# Nanobody substitutions against a TY-Chap domain

The target is a TY-Chap N-terminal domain-containing protein from Actinomycetes.

Target sequence: MSEWAEFGRDLTEALRDVADRVFLIVFLPANPKVYVQFAGGQHEVEAQAAGPEVVPWADVSGMTEAGWVPPSGFDPPNWTFTLPVPALTAEYAALAQRCVVALRDVYQVSDPRGLVYKAWREGEWPAAAESWSDERIATRDVGENPLEMRWLKIPPAQG

Starting nanobody, numbered sequentially: QVQLQESGGGLVQAGGSLRLSCAGSGRNIDEFSDAWFRQAPGKEREFVSSIRGFTGRTVYRDSVKGRFTIARDNAANAVYLQMNSLKPEDTAVYYCAADDHSDGALYWGQGTQVTVSS

Predicted starting complex, target first:
Amino acid sequence: MSEWAEFGRDLTEALRDVADRVFLIVFLPANPKVYVQFAGGQHEVEAQAAGPEVVPWADVSGMTEAGWVPPSGFDPPNWTFTLPVPALTAEYAALAQRCVVALRDVYQVSDPRGLVYKAWREGEWPAAAESWSDERIATRDVGENPLEMRWLKIPPAQG
Amino acid sequence: QVQLQESGGGLVQAGGSLRLSCAGSGRNIDEFSDAWFRQAPGKEREFVSSIRGFTGRTVYRDSVKGRFTIARDNAANAVYLQMNSLKPEDTAVYYCAADDHSDGALYWGQGTQVTVSS
Repeated sequence: MSEWAEFGRDLTEALRDVADRVFLIVFLPANPKVYVQFAGGQHEVEAQAAGPEVVPWADVSGMTEAGWVPPSGFDPPNWTFTLPVPALTAEYAALAQRCVVALRDVYQVSDPRGLVYKAWREGEWPAAAESWSDERIATRDVGENPLEMRWLKIPPAQG
Repeated sequence: QVQLQESGGGLVQAGGSLRLSCAGSGRNIDEFSDAWFRQAPGKEREFVSSIRGFTGRTVYRDSVKGRFTIARDNAANAVYLQMNSLKPEDTAVYYCAADDHSDGALYWGQGTQVTVSS
């Protein structure tokens, strides 16, 4: 099994753990502007890959061919894909493969074993219609940082 | 340690605009989540808006949607709240908060007063 095929399989499983309020960033420490990142919501996983203002040397035609939504907005505008959840295993695998194409083919990362990750679960915040008492604030889920991504064989980033 | 300082408050007539700023030290803005809360006299502190870490996703209290915009400026290591179409009901002390997503506490600024006159 190629190193990229193993990485893609591991990322497929890790993305299942990107639940509500979970964030995951996979990046190259030698060039941290090379990244894919994810935000978990109640009903979706939102993926981003570094956009042309972040990696201006990258060939953008490969990103659209892989199914990434072109950058829009500002600060910095990135390539995006939203995976509605619950999703099929094949749909998670397709998102993971989309990330492999970005990293391997567009950003020209030669070896996935050079990648690292950061992950965390954000603490609870009030929803748009909520007011929280001091007691509710004191009992909120405070999150977890760092969060171990048990399926990724690449190491967590230091520092 | 994380330290936050709000600025930009003041007195404004209804329908006017203000821009609040939350400058921070001891945090990397694109690794933290930031929020604005407000507290009017005699009321509980209430959530106004938040912006998530690296994704930049935003949440707004329903009563401010379309009028307020939260944004971050990574170069300035700051978070802003642009407040348009202000109403007297928006009068409060506005606090910024930051969350490093650990088992620790939220970090709070000292607050900035916003007063909206009719």

All structures and binding outcomes here are predictions from modeled interfaces, not measurements.

## Trial 1

Q: What happens to predicted affinity when p.Thr55Ser and p.Gly104Leu enter the starting binder?

A: It rises, and this variant becomes the incumbent. In CDR3, Leu104 rests against target Gly143 and Glu144, whereas glycine only grazed target Val142. In CDR2, Ser55 gives up threonine's contacts with target Phe23 and Ala39. Leucine's added surface may outweigh that loss, though neither substitution is tested alone.

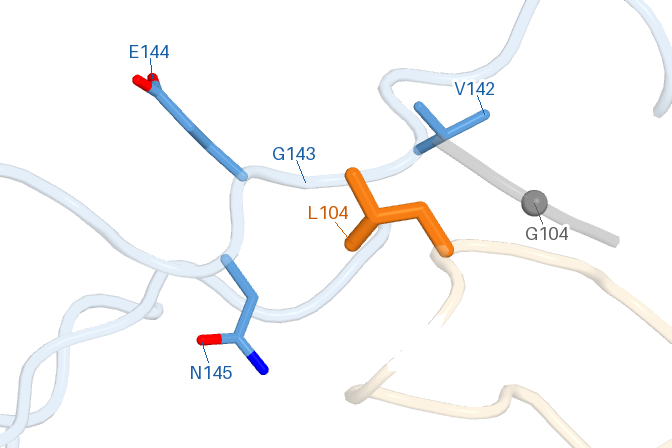
p.Gly104Leu near target Val142 to Asn145, with the old side chain gray, the new one orange and target residues blue. The close-ups each come from a single predicted structure, whose polar contacts are dashed; the text counts only contacts that most of the models share.

## Trial 2

Q: Do p.Asp34Ala and p.Leu104His make a better or a worse binder?

A: A worse one, by prediction. Binder position 34, in CDR1, skims target Trp125 either way. His104 loses leucine's fit against target Gly143 and Glu144, suggesting that a polar ring suits this spot less well.

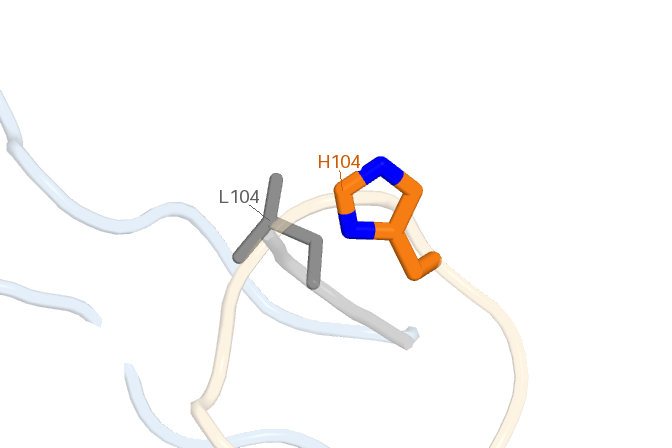
p.Leu104His, with the old binder laid onto the new pose and no target residue close enough to draw.

## Trial 3

Q: Would ordering p.Phe54Ala with p.Ala97Ser give me a better binder?

A: No, a far worse one is predicted, with no reliable placement on the target. The incumbent's Phe54 covers target Phe23, Ile25, Gln37 and Trp120, while its Ala97 only brushes Trp125. Removing the ring from that largely hydrophobic patch is the likelier cause.

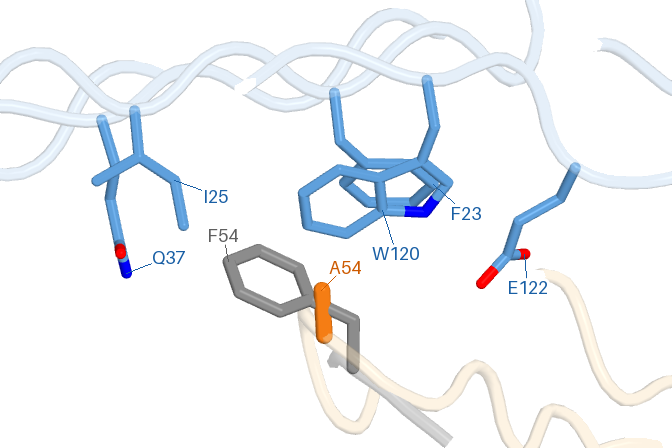
p.Phe54Ala with target Phe23, Ile25, Gln37, Trp120 and Glu122.

## Trial 4

Q: Do p.Ala35Val and p.Asp99Lys strengthen binding?

A: No, predicted binding gets much weaker, and no trustworthy complex emerges. Binder Ala35 and Asp99 both lie against target Trp125, and Asp99 forms a salt bridge with target Arg140. Lysine could repel that arginine, and valine could crowd the tryptophan.

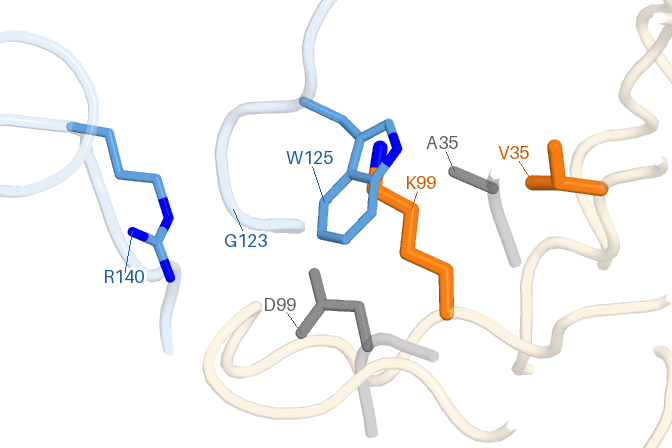
p.Asp99Lys and p.Ala35Val with target Gly123, Trp125 and Arg140.

## Trial 5

Q: What happens to affinity with p.Asp99Asn and p.His101Ser in CDR3?

A: Predicted affinity rises, and both are kept. Asn99 trades the salt bridge to target Arg140 for a hydrogen bond and adds another to the target's Gly123 backbone, exploiting an amide's ability to both accept and donate. Ser101 gives up histidine's contacts with target Glu122 but meets Trp120 and retains the backbone bond to Asn145. Binder Glu31 also gains contacts with those last two residues.

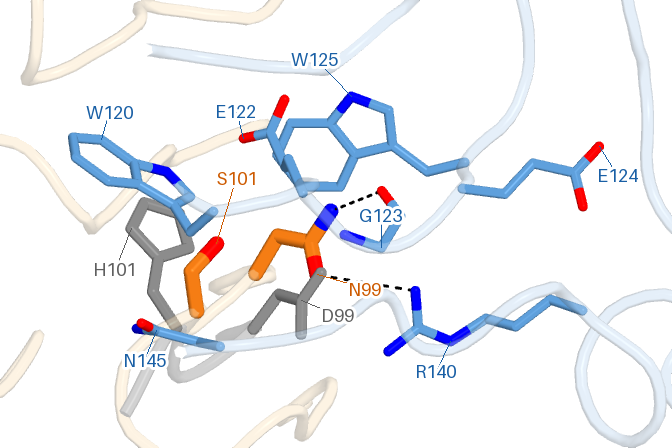
p.Asp99Asn and p.His101Ser with target Trp120, Glu122, Gly123, Trp125, Arg140 and Asn145.

## Trial 6

Q: Is the binder better or worse with p.Asp30Trp and p.Ser101Glu?

A: It is predicted to be worse. Trp30 finds no lasting partner where aspartate grazed target Ile25 and Trp120. Glu101 still meets Trp120 but brings negative charge close to target Glu122, a plausible penalty. Binder Glu31 loses its recently gained contacts.

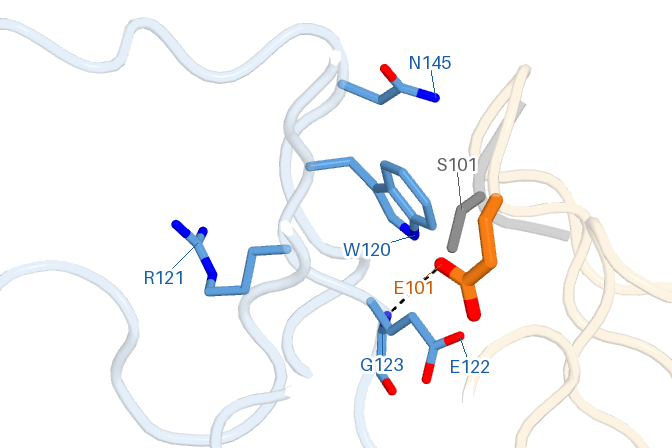
p.Ser101Glu with target Trp120 to Gly123 and Asn145.

## Trial 7

Q: Would ordering p.Glu31Trp with p.Leu106Tyr improve on the incumbent?

A: No, the prediction is far worse, without a dependable binding arrangement. Binder Glu31 pairs with target Lys118, which tryptophan cannot do by charge. Binder Leu106 sits against target Trp125 and Arg140, where tyrosine may be too bulky. Either could be responsible.

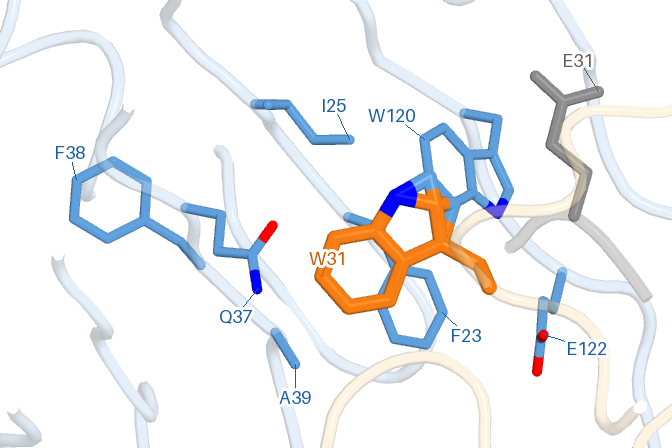
p.Glu31Trp with target Phe23, Ile25, Gln37, Trp120 and Glu122.

## Trial 8

Q: Do p.Ala35Met and p.Leu104Phe strengthen binding?

A: No, modeled binding weakens sharply, and the binder's position becomes uncertain. Both enlarge side chains that already touch the target, Ala35 at Trp125 and Leu104 at Gly143 and Glu144. Crowding at either site could explain it.

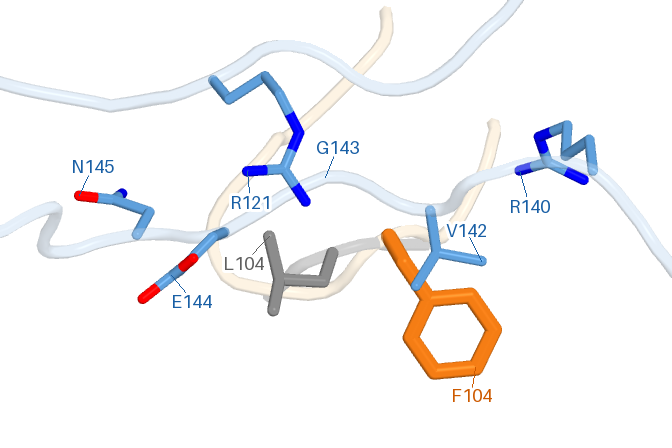
p.Leu104Phe with target Arg121, Arg140 and Val142 to Asn145.

## Trial 9

Q: What happens to affinity with p.Asp30Phe and p.Ser101Gly?

A: Predicted affinity falls steeply, leaving no credible complex. Binder Asp30 has only glancing contacts, while Ser101 meets target Trp120 and bonds to Asn145. Glycine might loosen CDR3, but the contacts do not explain so large a fall.

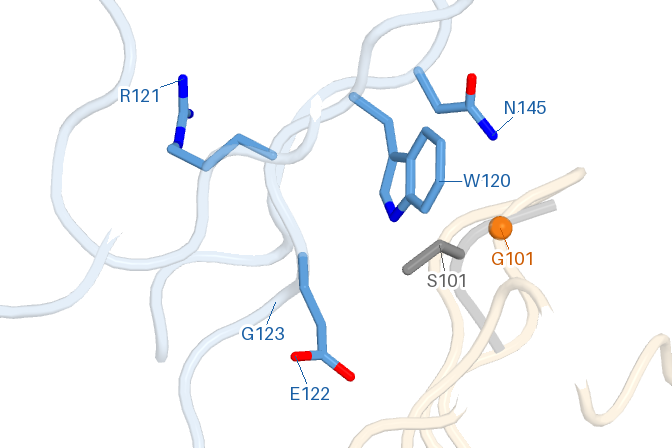
p.Ser101Gly with target Trp120 to Gly123 and Asn145.

## Trial 10

Q: Do p.Asp34Glu and p.Ser101Leu make a better or a worse binder?

A: A worse one, in the model. Glu34 loses aspartate's faint contact with target Trp125, and Leu101 leans on target Glu122 instead of Trp120. Binder Glu31 again parts from target Trp120 and Asn145, and Asn99 loses its bond to Gly123. A larger residue at 101 may unsettle these neighbors.

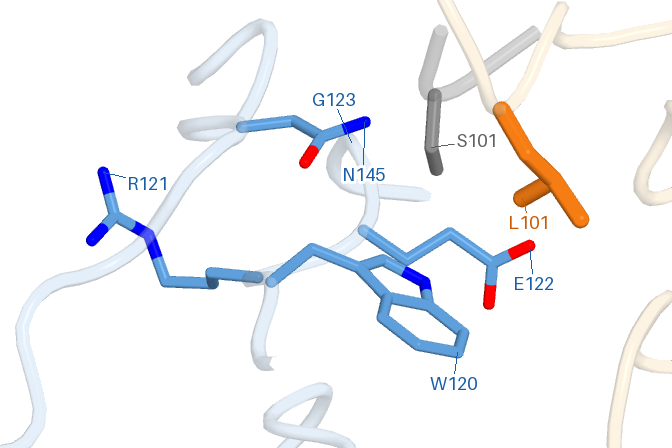
p.Ser101Leu with target Trp120 to Gly123 and Asn145.

## Trial 11

Q: Would ordering p.Phe54Ala with p.Asn99His give me a better binder?

A: No, a far worse one is expected. The binder shifts, and Ala54 merely brushes target Phe23 and Ala39, abandoning most of the ring's patch. His99 keeps none of asparagine's contacts with target Gly123, Trp125 and Arg140. Two anchors appear to go at once.

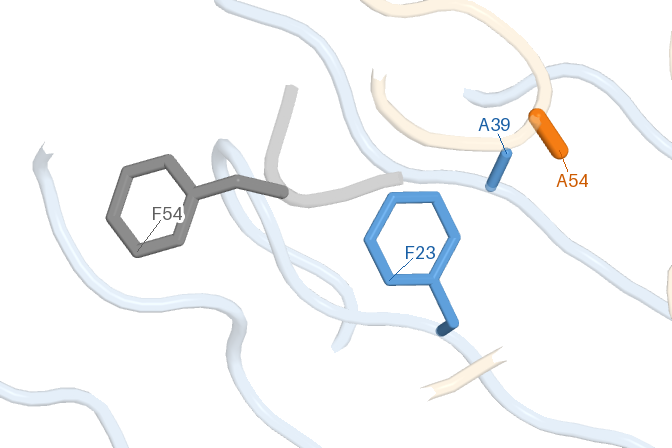
p.Phe54Ala with target Phe23 and Ala39, the old binder laid onto the new pose.

## Trial 12

Q: Do p.Arg57Ser and p.Leu104Lys strengthen binding?

A: No, predicted binding is much weaker, with no convincing fit. Serine cannot replace binder Arg57's salt bridge to target Glu46. Lysine might seem suited to target Glu144, which Leu104 touches, but any attraction fails to rescue the pair.

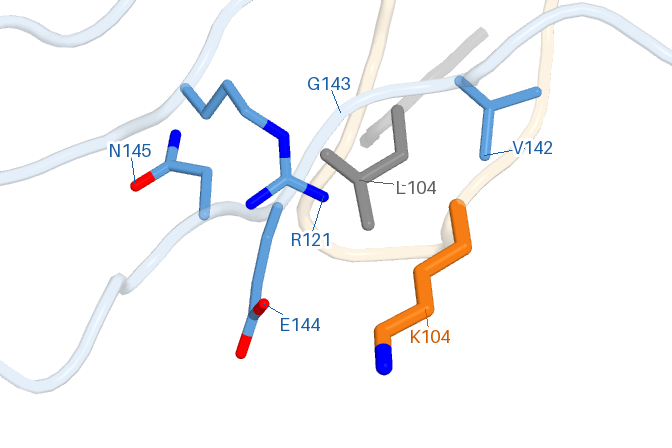
p.Leu104Lys with target Arg121 and Val142 to Asn145.

## Trial 13

Q: What happens to affinity with p.Ala35Gly and p.Leu106Ser?

A: Predicted affinity rises, giving a new incumbent. Both reduce contact with target Trp125, while Ser106 hydrogen-bonds to target Arg140. Binder Ser33 gains a backbone bond to target Glu122, and binder Phe32 reaches Trp120. Extra room around Trp125 may let the binder settle differently.

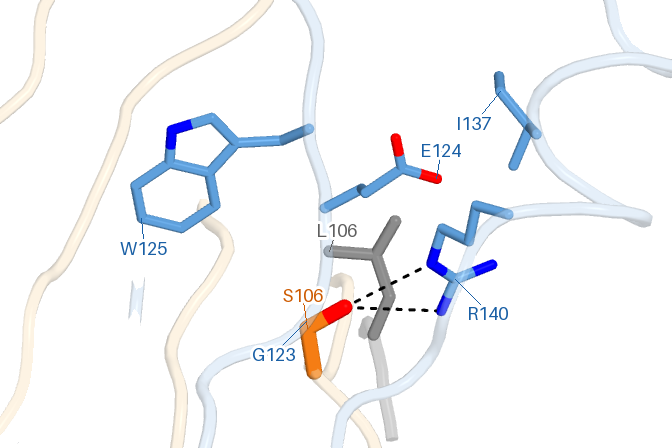
p.Leu106Ser with target Gly123, Glu124, Trp125, Ile137 and Arg140.

## Trial 14

Q: Is the binder better or worse with p.Phe32Tyr and p.Ser33Gln in CDR1?

A: Far worse, by prediction. Tyr32 loses phenylalanine's contact with target Trp120, and Gln33 loses serine's hydrogen bonds to target Glu122. Binder Arg52 swaps salt bridges with target Glu44 and Glu46 for one with Glu122. The longer side chains seem to fit poorly.

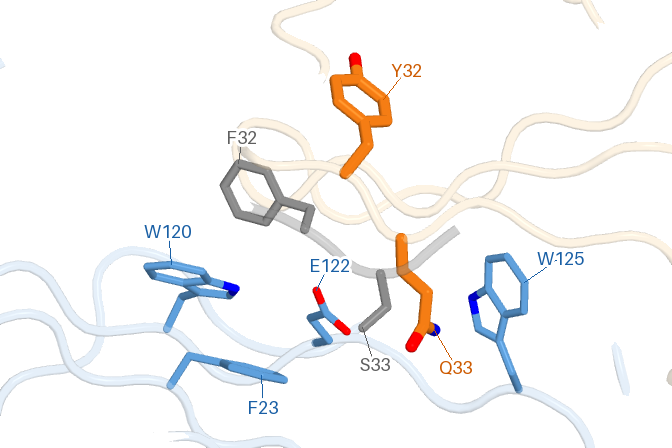
p.Ser33Gln and p.Phe32Tyr with target Phe23, Trp120, Glu122 and Trp125.

## Trial 15

Q: Would ordering p.Phe54Tyr with p.Ser55Ile improve on the incumbent?

A: No, the predicted binder is far worse. Tyr54 keeps target Ile25 and Trp120 but loses Phe23. Ile55 leaves serine's partner, target Phe74, for Phe23, Gln37 to Ala39 and Gln48. These added contacts do not explain the outcome; tyrosine's hydroxyl may suit the hydrophobic patch poorly.

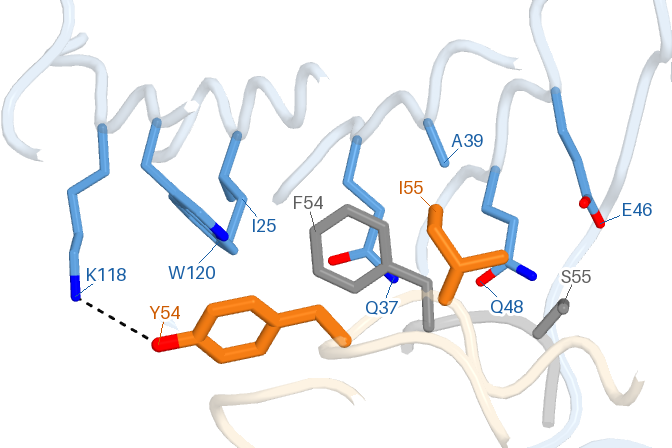
p.Phe54Tyr and p.Ser55Ile with target Ile25, Gln37, Ala39, Gln48 and Trp120.

## Trial 16

Q: Do p.Phe54Gly and p.Arg57Ser strengthen binding?

A: No, computed binding drops greatly, and the binder cannot be placed reliably. CDR2 gives up both the ring against target Phe23, Ile25 and Trp120 and the charge paired with target Glu46, probably losing much of its grip.

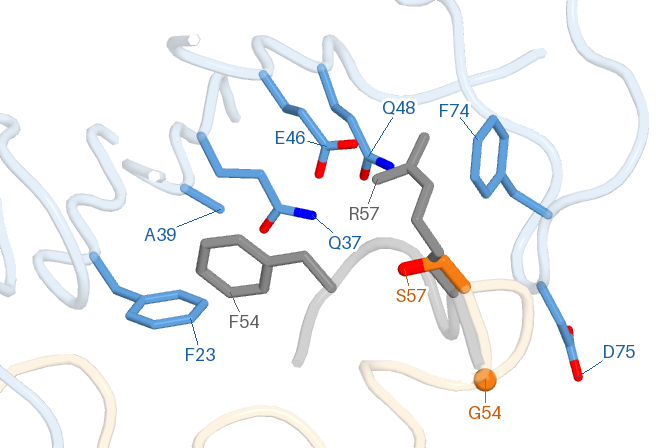
p.Phe54Gly and p.Arg57Ser near target Phe23, Gln37, Ala39 and Glu46, the variant laid onto the earlier design's pose.

## Trial 17

Q: What happens to affinity with p.Ser55Phe and p.Ser106Leu?

A: Predicted affinity rises, and both are kept. Phe55 leaves target Phe74 to spread across target Gln37 to Ala39, Glu46 and Gln48, a strand surface that plausibly suits a flat ring. Leu106 exchanges serine's hydrogen bonds for its former contacts with target Trp125 and Arg140. Binder Glu31 regains its links to target Lys118 and Asn145.

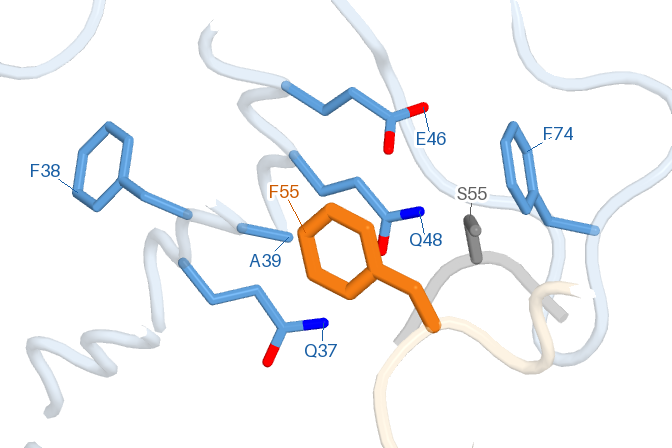
p.Ser55Phe with target Gln37, Phe38, Ala39, Glu46, Gln48 and Phe74.

## What the target wants

The best design comes from trial 17 and is predicted to bind far better than the start, with a confidently modeled interface. It carries p.Ala35Gly, p.Thr55Phe, p.Asp99Asn, p.His101Ser and p.Gly104Leu.

Final sequence: QVQLQESGGGLVQAGGSLRLSCAGSGRNIDEFSDGWFRQAPGKEREFVSSIRGFFGRTVYRDSVKGRFTIARDNAANAVYLQMNSLKPEDTAVYYCAANDSSDLALYWGQGTQVTVSS

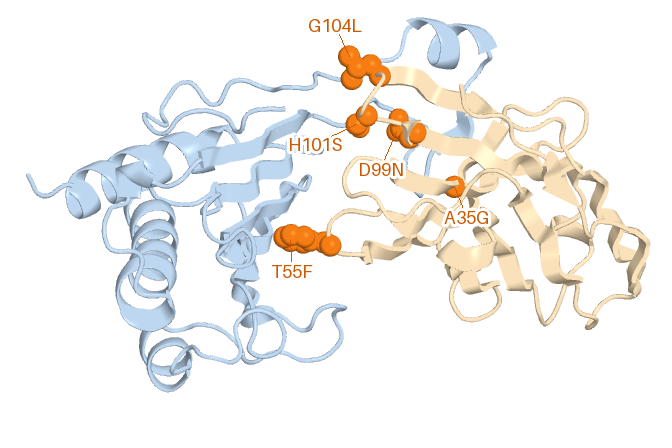
The final complex, with the target pale blue, the binder pale orange and side chains that differ from the start as orange spheres.

Because substitutions come in pairs, individual preferences remain inferences. The predictions favor phenylalanine at binder position 54, over target Phe23, Ile25 and Trp120, with a second phenylalanine at 55 on the adjoining strands. They favor retaining binder Glu31 opposite target Lys118, and binder Arg57 opposite target Glu46.

Around target Trp125, they favor small binder residues at 33 and 35, asparagine at 99, and leucine at 106, although serine there also appears in an improved design. Serine suits binder position 101, and leucine suits 104, against target Gly143 and Glu144. Binder framework residues Phe37 and 44 to 47 extend the interface along target Trp125 to Ser133.

The predictions argue against replacing binder Phe54, enlarging 35, putting aromatics at 30, using lysine or histidine at 99 or 104, and placing negative charge beside target Glu122.